Interviewer: The target is the plasmid replication, integration and excision activator from Pseudonocardiales: MPIIPTRFAAEFGEVFPFGAFVLGVEPSIEFQSDPAAPKRQERDRETNELVWVVRALDANEEAARFGAEFKVKVAAPQQPVPPPKIQGFPYAPVEFEGLTITPYANNRGRIAHSFRAKGLKAPGGSKASRSANSEQKSAA

The starting nanobody, numbered sequentially along its chain, is: EVQLVESGGGLVQTGDSLRLSCAASGSITGVTSMAWFRQAPGKQRELVARVSHSGSIYYADFAKVRFTISRDTAKQTVYLQMSSLRPEDTAVYYCAVLQGARLYWGQGTQVTVSS

Folding the sequences together gives this model.
Amino acid sequence: MPIIPTRFAAEFGEVFPFGAFVLGVEPSIEFQSDPAAPKRQERDRETNELVWVVRALDANEEAARFGAEFKVKVAAPQQPVPPPKIQGFPYAPVEFEGLTITPYANNRGRIAHSFRAKGLKAPGGSKASRSANSEQKSAA
Amino acid sequence: EVQLVESGGGLVQTGDSLRLSCAASGSITGVTSMAWFRQAPGKQRELVARVSHSGSIYYADFAKVRFTISRDTAKQTVYLQMSSLRPEDTAVYYCAVLQGARLYWGQGTQVTVSS
């Protein structure tokens, strides 16, 4: 019988063809059945890095009918820094590198998706084309 | 790639009305917002108004009363109806489009309001 993985790799552009925006970044806190227990930040089982939750908004306006906000877990030694907001717009555009998806049944019995990524970056690199001076790092 | 063509600018007198148009073409799938900005001589470019794909609208304070933004999604065109124009509205008006993470600009259209 085949072994079917519970988490699978996905191309960011196929899952989010209209892109995404970052709303915030916070530590991923381990689930605890006792609400009085000390809170502990989740660590990635493979890398032992701290896990962060990136709150994001699907830029597909049709997603607003089904709840456009979603969360992406990222393992990193330091809190990820989101790209800056675009002038005149309340949005910070983002792409998720190394996106993976885990489908699950939510508490209403419907299919939902859990997202993880290896990192986040500015889309297309268009705004990264500007640097004050293109300083070259000489090899020593 | 999104291409933007503005039109409707010109020289008008104080109190006149003017309608700017901006047609978007090219790879326009995933456009989430269309907007008008303006830049007066010696000033920074500033938002005038924006409209989302769903029709949500935001105006800068100076534009709330006298300007109206609208969108024709079938024509992929955004309009700015400007009324009761004043000399301080003199600027280059730019169309802008947000497609995912990318912001595209038109070439701009000059609006000049004489006393």
């Amino acid at each position: 019988m085949p072994i079917i993985p519970t988490r699978f790799a996905a191309e960011f552009g196929e899952v989010f063809p209209f892109g995404a925006f970052v709303l915030g970044v916070e530590p991923s806190i381990e689930f605890q059945s006792d609400p009085a227990a000390p809170k502990r930040q989740e660590r990635d089982r493979e890398t032992n890095e701290l896990v962060w939750v990136v709150r994001a908004l699907d830029a597909n306006e049709e997603a607003a009918r089904f709840g456009a906000e979603f969360k992406v877990k990222v393992a990193a030694p330091q809190q990820p820094v989101p790209p800056p907001k675009i002038q005149g717009f309340p949005y910070a555009p983002v792409e998720f590198e190394g996106l993976t998806i885990t489908p699950y049944a939510n508490n209403r019995g419907r299919i939902a998706h859990s997202f993880r990524a290896k990192g986040l970056k500015a889309p297309g690199g268009s705004k990264a084309s500007r640097s004050a001076n293109s300083e070259q790092k000489s090899a020593a | 790639e999104v291409q933007l063509v503005e039109s409707g600018g010109g020289l008008v007198q104080t109190g006149d009305s003017l309608r700017l148009s901006c047609a978007a073409s090219g790879s326009i799938t995933g456009v989430t917002s269309m907007a008008w900005f303006r830049q007066a001589p010696g000033k920074q470019r500033e938002l005038v108004a924006r409209v989302s794909h769903s029709g949500s609208i935001y105006y800068a304070d100076f534009a709330k009363v006298r300007f109206t933004i609208s969108r024709d999604t079938a024509k992929q065109t955004v309009y700015l109806q400007m009324s009761s124009l004043r000399p301080e509205d003199t600027a280059v008006y730019y169309c802008a489009v947000l497609q995912g993470a990318r912001l595209y600009w038109g070439q701009g259209t000059q609006v000049t309001v004489s006393s």

Designer: Every structure and outcome here comes from a model's prediction, not from an experiment.

Interviewer: Take p.Ser52Asn in CDR2 with p.Ala101Pro in CDR3. Ser52 grazes target Glu61, and Ala101 rests on target Pro123. Do these edits strengthen the nanobody's hold?

Designer: No, predicted binding stays roughly where it was, so the starting design remains the baseline. In a shifted pose, Asn52 brushes target Tyr91, and Pro101 meets target Pro93 and Pro123. Binder Thr32 and Ala35 gain packing while Arg45 loses its backbone hydrogen bond to target Gln87, so gains and losses may cancel.

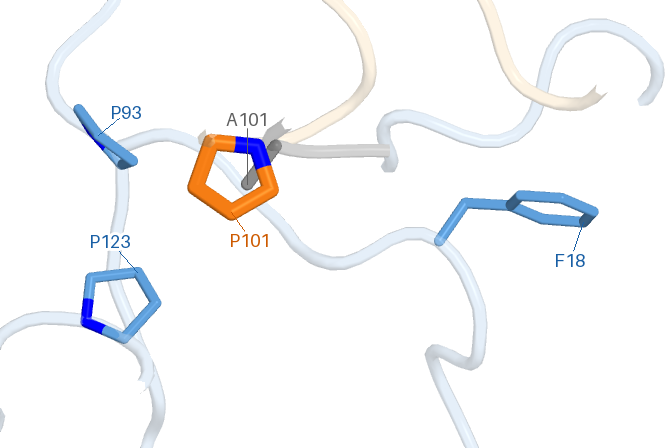
The p.Ala101Pro edit beside target Phe18, Pro93 and Pro123, with the old side chain gray, the new one orange and target residues blue. The close-ups each come from a single predicted structure, whose polar contacts are dashed; the text follows the consensus of the predictions, so the two can differ.

Interviewer: In CDR3, Leu103 lies against target Ile86 and Phe89. Is p.Leu103Thr predicted to improve on the baseline?

Designer: No, it is a predicted step backward. The mutant has no reliable pose to inspect, but threonine is shorter and more polar, and probably covers those greasy side chains poorly.

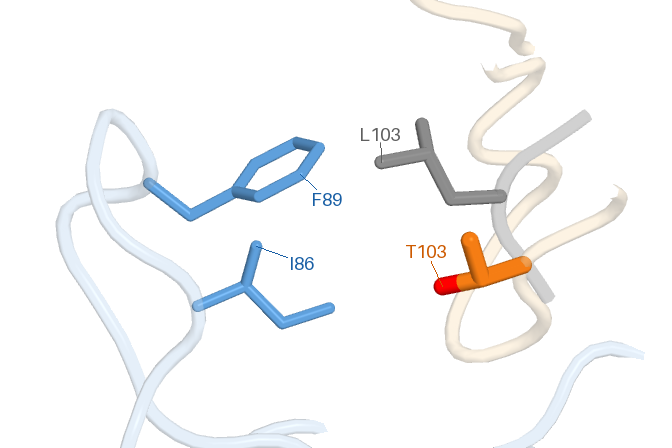
The p.Leu103Thr edit with target Ile86 and Phe89.

Interviewer: Leu98, also in CDR3, contacts target Phe21 and Phe89. Would ordering p.Leu98Thr give me a better binder?

Designer: No, a worse one is predicted, and the model cannot place it with confidence. Leucine's nonpolar reach likely suits these aromatic rings better than a short side chain bearing a hydroxyl.

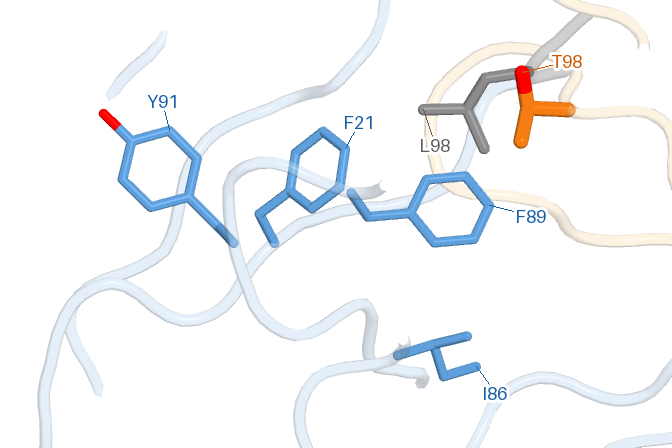
The p.Leu98Thr edit among target Phe21, Ile86, Phe89 and Tyr91.

Interviewer: His53 in CDR2 presses against target Glu61 and hydrogen-bonds to it. How does p.His53Arg bind compared with the baseline?

Designer: More tightly, by prediction, and it becomes the baseline. Arg53 keeps the packing and forms a salt bridge with Glu61, which binder Thr32 now touches too. A long, dependably positive side chain plausibly suits this acid better than a mostly neutral histidine.

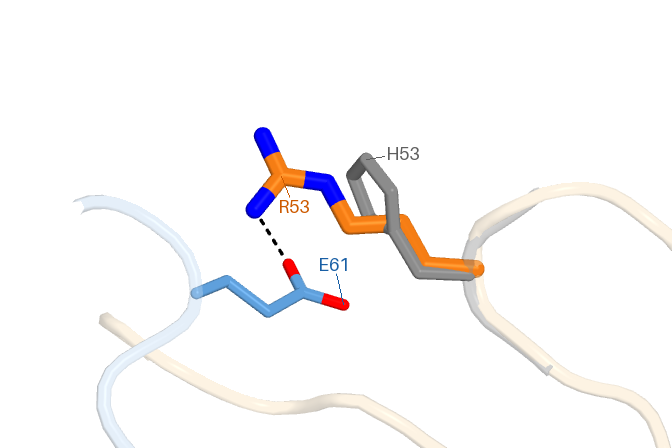
The p.His53Arg edit at target Glu61, with the old binder laid onto the new pose.

Interviewer: Now p.Ser54Leu with p.Ala101Gly. Ser54 in CDR2 has no lasting contact. Ala101 currently shares a backbone hydrogen bond with target Phe18 and sits against target Gly19, Phe21 and Pro93. Is binding better, or not?

Designer: Better, the model predicts, and both edits carry forward. Leu54 lies along target Glu61 and Glu62 and makes a backbone hydrogen bond with Glu61, while Gly101 only skims the surface. The pose shifts, and binder Ser52 gains a hydrogen bond to Glu61 as Arg53 loses its salt bridge. Broader coverage of the target's acidic helix may help, but neither edit can be credited alone.

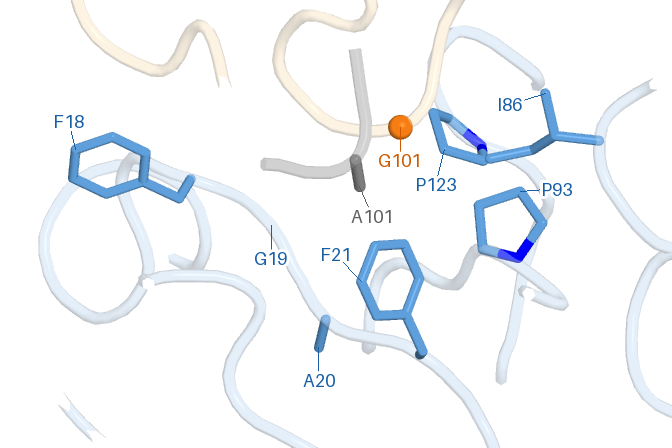
The p.Ala101Gly edit near target Phe18, Gly19, Phe21, Pro93 and Pro123.

Interviewer: Gly30 in CDR1 scarcely reaches target Pro17 and Phe18, and Gly100 in CDR3 grazes target Phe18 and Pro123. What affinity change is expected from p.Gly30Tyr with p.Gly100Ser?

Designer: A predicted increase, making this the baseline. Tyr30 settles against Pro17 and Phe18, and Ser100 hydrogen-bonds to the backbone of Pro17. Binder Phe37, Leu98 and Leu103 gain packing, though Thr32 loses some. The pair seems to give this target loop both a ring to lean on and a polar partner.

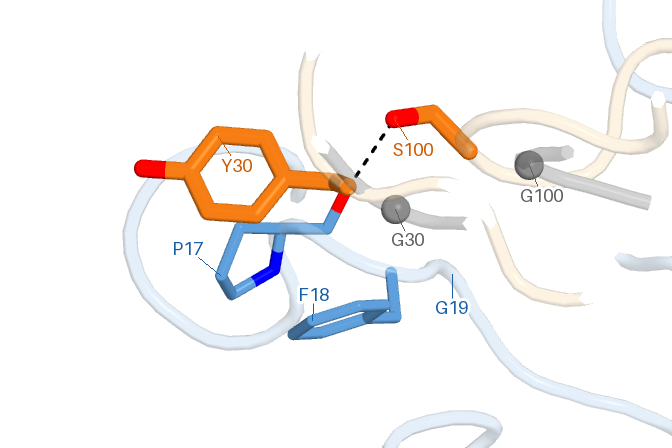
The p.Gly30Tyr and p.Gly100Ser edits with target Pro17, Phe18 and Gly19.

Interviewer: Arg50 in CDR2 hydrogen-bonds to the backbone of target Gly88 and leans on target Phe89. Ser100 has its bond to target Pro17. Does p.Arg50Val with p.Ser100Ile strengthen the hold?

Designer: No, predicted binding gets much weaker, and no trustworthy pose emerges. Neither new side chain can hydrogen-bond, and valine lacks arginine's reach. Either edit could be responsible.

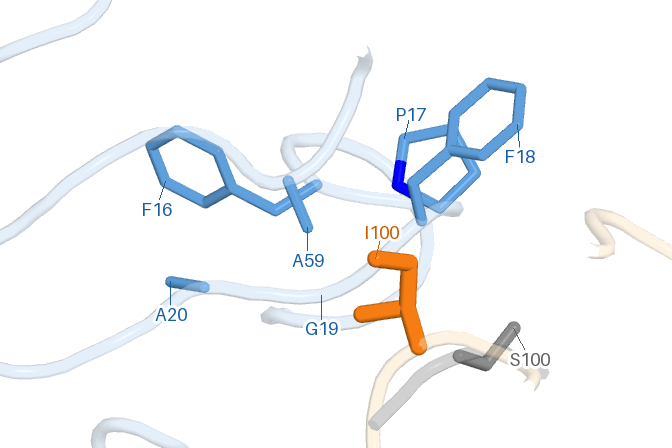
The p.Ser100Ile edit near target Pro17, Phe18 and Gly19, with the mutant laid onto the earlier design's pose.

Interviewer: Is p.Ser100Pro, replacing that same partner of target Pro17, predicted to be an improvement?

Designer: No, the prediction is a large step backward, with the pose uncertain. Proline has neither a hydroxyl nor a backbone NH to donate a hydrogen bond, and its ring may force CDR3 into an awkward shape.

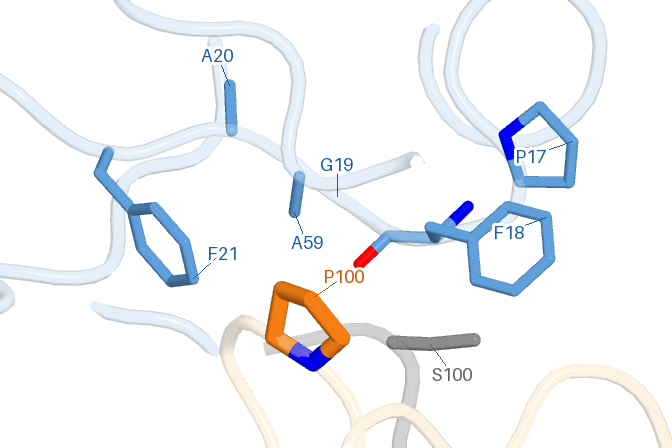
The p.Ser100Pro edit near target Pro17, Phe18 and Gly19, with the mutant laid onto the earlier design's pose.

Interviewer: Arg50 holds target Gly88 and Phe89, while Gly101 lightly brushes target Phe18, Pro93 and Pro123. Would ordering p.Arg50His with p.Gly101Leu give me a better binder?

Designer: No, a far worse one is predicted, without a dependable pose. Histidine may be too short to replace arginine, or leucine may crowd the surface. Both mutants lacking Arg50 fare badly, but each carries a second edit.

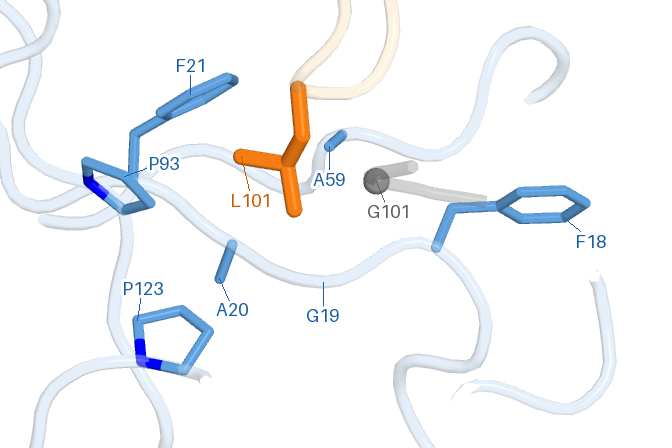
The p.Gly101Leu edit among target Phe18, Phe21, Pro93 and Pro123.

Interviewer: Beside the lightly engaged Gly101, binder Arg102 rests on target Pro123 and Gly124. How does p.Gly101Ala with p.Arg102Asp compare with the baseline?

Designer: It is predicted to bind much more weakly. The pose shifts, Ala101 meets target Phe21, and Asp102 finds no stable partner. Earlier baselines tolerate Ala101, so I suspect aspartate, which is short and may be repelled by nearby target Glu95. That edit is not tested alone, though.

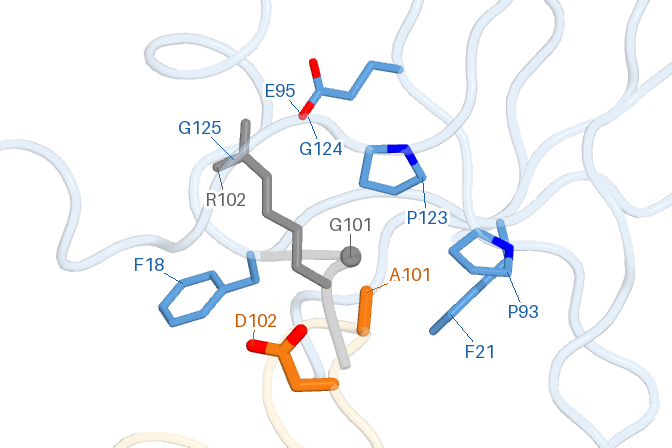
The p.Gly101Ala and p.Arg102Asp edits with target Phe21, Glu95, Pro123 and Gly124.

Interviewer: Leu98 touches target Phe21 and Phe89, and Leu103 touches target Ile86 and Phe89. Is binding better after p.Leu98Tyr with p.Leu103Tyr, or not?

Designer: Not. It is predicted to be far worse. The nanobody docks differently, with Tyr98 against target Glu61 and Tyr103 hydrogen-bonded to it. Two bulky, polar-tipped rings probably cannot fit where the leucines sit. Together with the threonine mutants, this suggests the patch is selective about size and polarity.

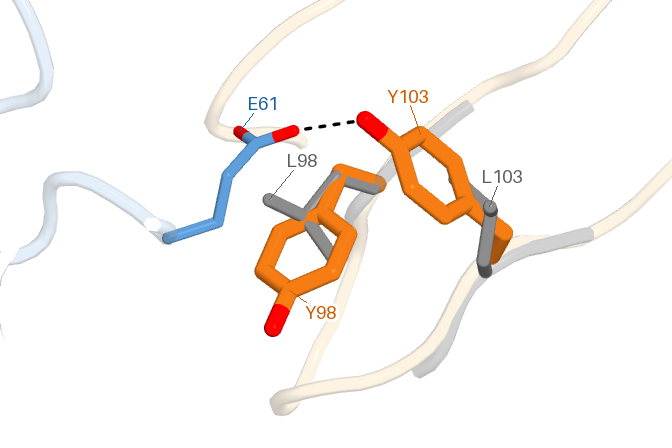
The p.Leu98Tyr and p.Leu103Tyr edits with target Glu61, the old binder laid onto the new pose.

Interviewer: Ser33 in CDR1 sits against target Phe89. What is the expected affinity change for p.Ser33Phe?

Designer: An increase is expected, and this mutant becomes the baseline. Phe33 also contacts Phe89, presumably offering much more nonpolar surface. As the pose shifts, binder Gly101 gains a backbone hydrogen bond with target Phe18, and Leu47 takes over from Arg45 in bonding to target Gln87. Binder Phe37 loses its packing on target Gly88 and Phe89.

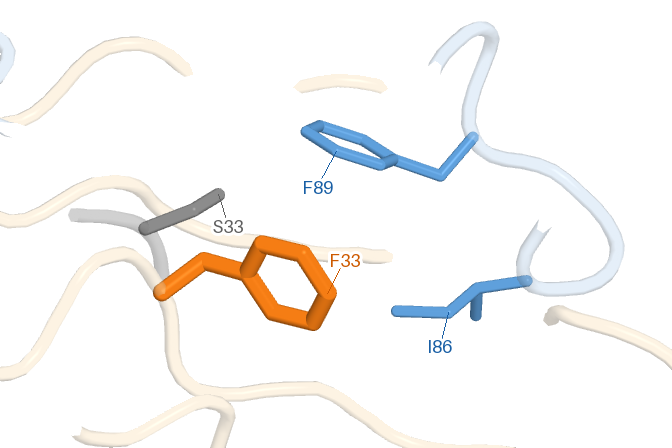
The p.Ser33Phe edit beside target Ile86 and Phe89.

Interviewer: Tyr30 covers target Pro17 and Phe18, while Tyr104 in CDR3 has no persistent contact. Does p.Tyr30Phe with p.Tyr104Arg strengthen the hold?

Designer: No, predicted binding stays about level, and the baseline stands. Phe30 keeps both contacts, suggesting that the hydroxyl is dispensable. Arg104 hydrogen-bonds to target Ser126, without evident net benefit.

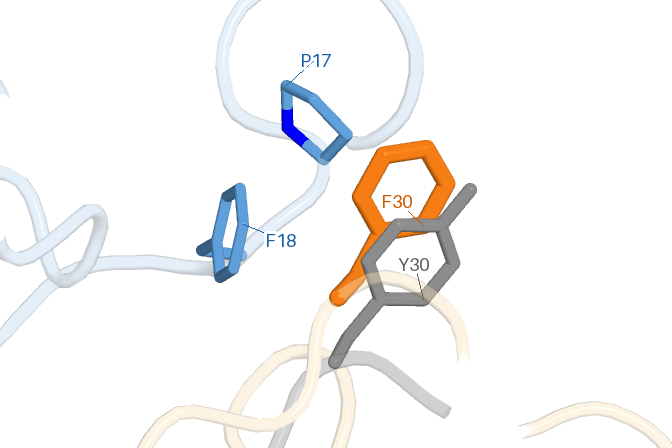
The p.Tyr30Phe edit with target Pro17 and Phe18.

Interviewer: Gly101 now bonds backbone to backbone with target Phe18. Is p.Gly101Val predicted to be an improvement?

Designer: No, they are predicted to be roughly equal, so glycine stays. Val101 keeps that bond and adds packing on target Gly19, Phe21, Pro93 and Pro123 in a shifted pose. The contacts don't explain why this brings no gain.

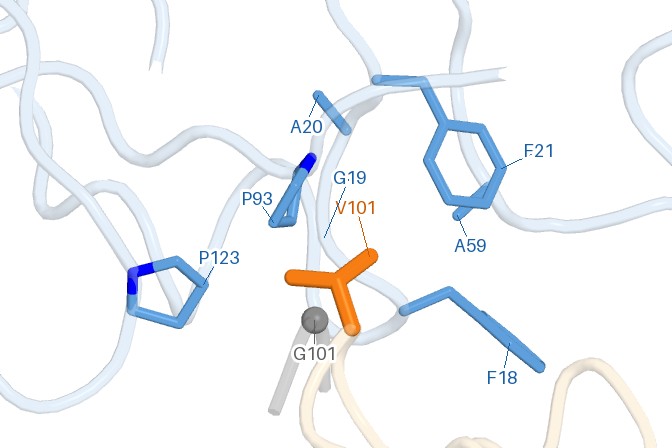
The p.Gly101Val edit among target Phe18, Gly19, Phe21, Pro93 and Pro123.

Interviewer: Back at Tyr30, which lies on target Pro17 and Phe18, would ordering p.Tyr30Met give me a better binder?

Designer: No, a worse one, according to the prediction. Met30 touches the same pair, while binder Arg102 gains a salt bridge with target Glu95 and Leu54 loses contact with target Glu62. A flat, rigid ring probably fits here better than a flexible chain.

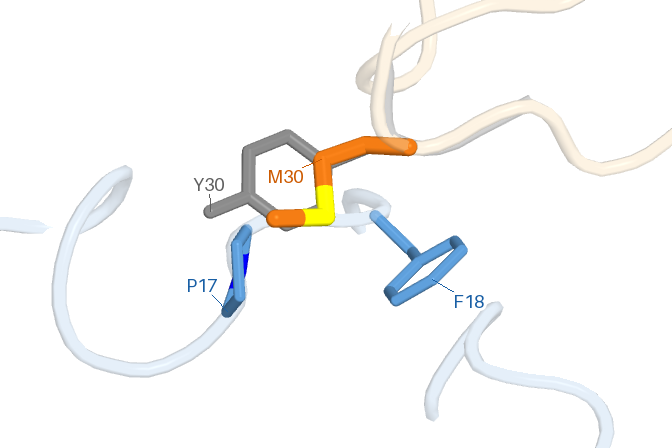
The p.Tyr30Met edit with target Pro17 and Phe18.

Interviewer: Which design comes out best overall?

Designer: The one carrying p.Gly30Tyr, p.Ser33Phe, p.His53Arg, p.Ser54Leu, p.Gly100Ser and p.Ala101Gly. It has a confidently modelled interface and is predicted to bind far better than the start: EVQLVESGGGLVQTGDSLRLSCAASGSITYVTFMAWFRQAPGKQRELVARVSRLGSIYYADFAKVRFTISRDTAKQTVYLQMSSLRPEDTAVYYCAVLQSGRLYWGQGTQVTVSS

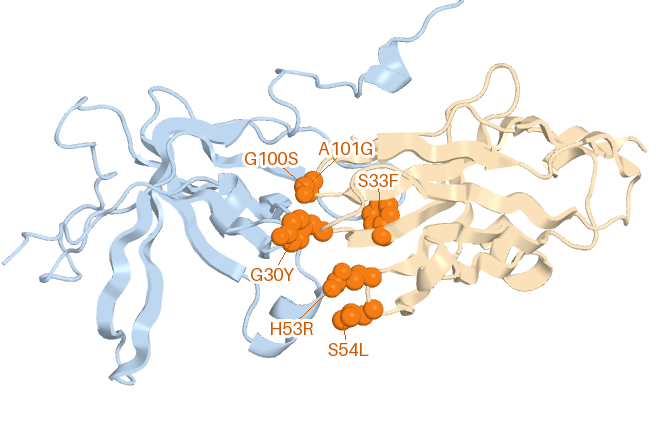
The whole final complex, with the target pale blue, the binder pale orange and side chains that differ from the start as orange spheres.

Interviewer: What does this target want from a binder?

Designer: The predictions favor nonpolar cover for target Phe21, Ile86 and Phe89, supplied by binder Leu98, Leu103 and Phe33, with Arg50 alongside. At target Pro17 and Phe18, they favor an aromatic ring at binder position 30 and a small hydrogen-bond donor, serine, at 100. Position 101 bonds through its backbone and tolerates glycine or valine.

Around target Glu61 and Glu62, they favor binder Ser52, Arg53 and Leu54, which end up providing hydrogen bonds and packing rather than a salt bridge. Binder Arg102 covers target Pro123 and Gly124.

They argue against threonine at binder position 98 or 103, tyrosines at both, proline at 100 and methionine at 30. Replacing Arg50, or introducing Ile100, Leu101 or Asp102, also looks risky, though that evidence comes only from paired edits.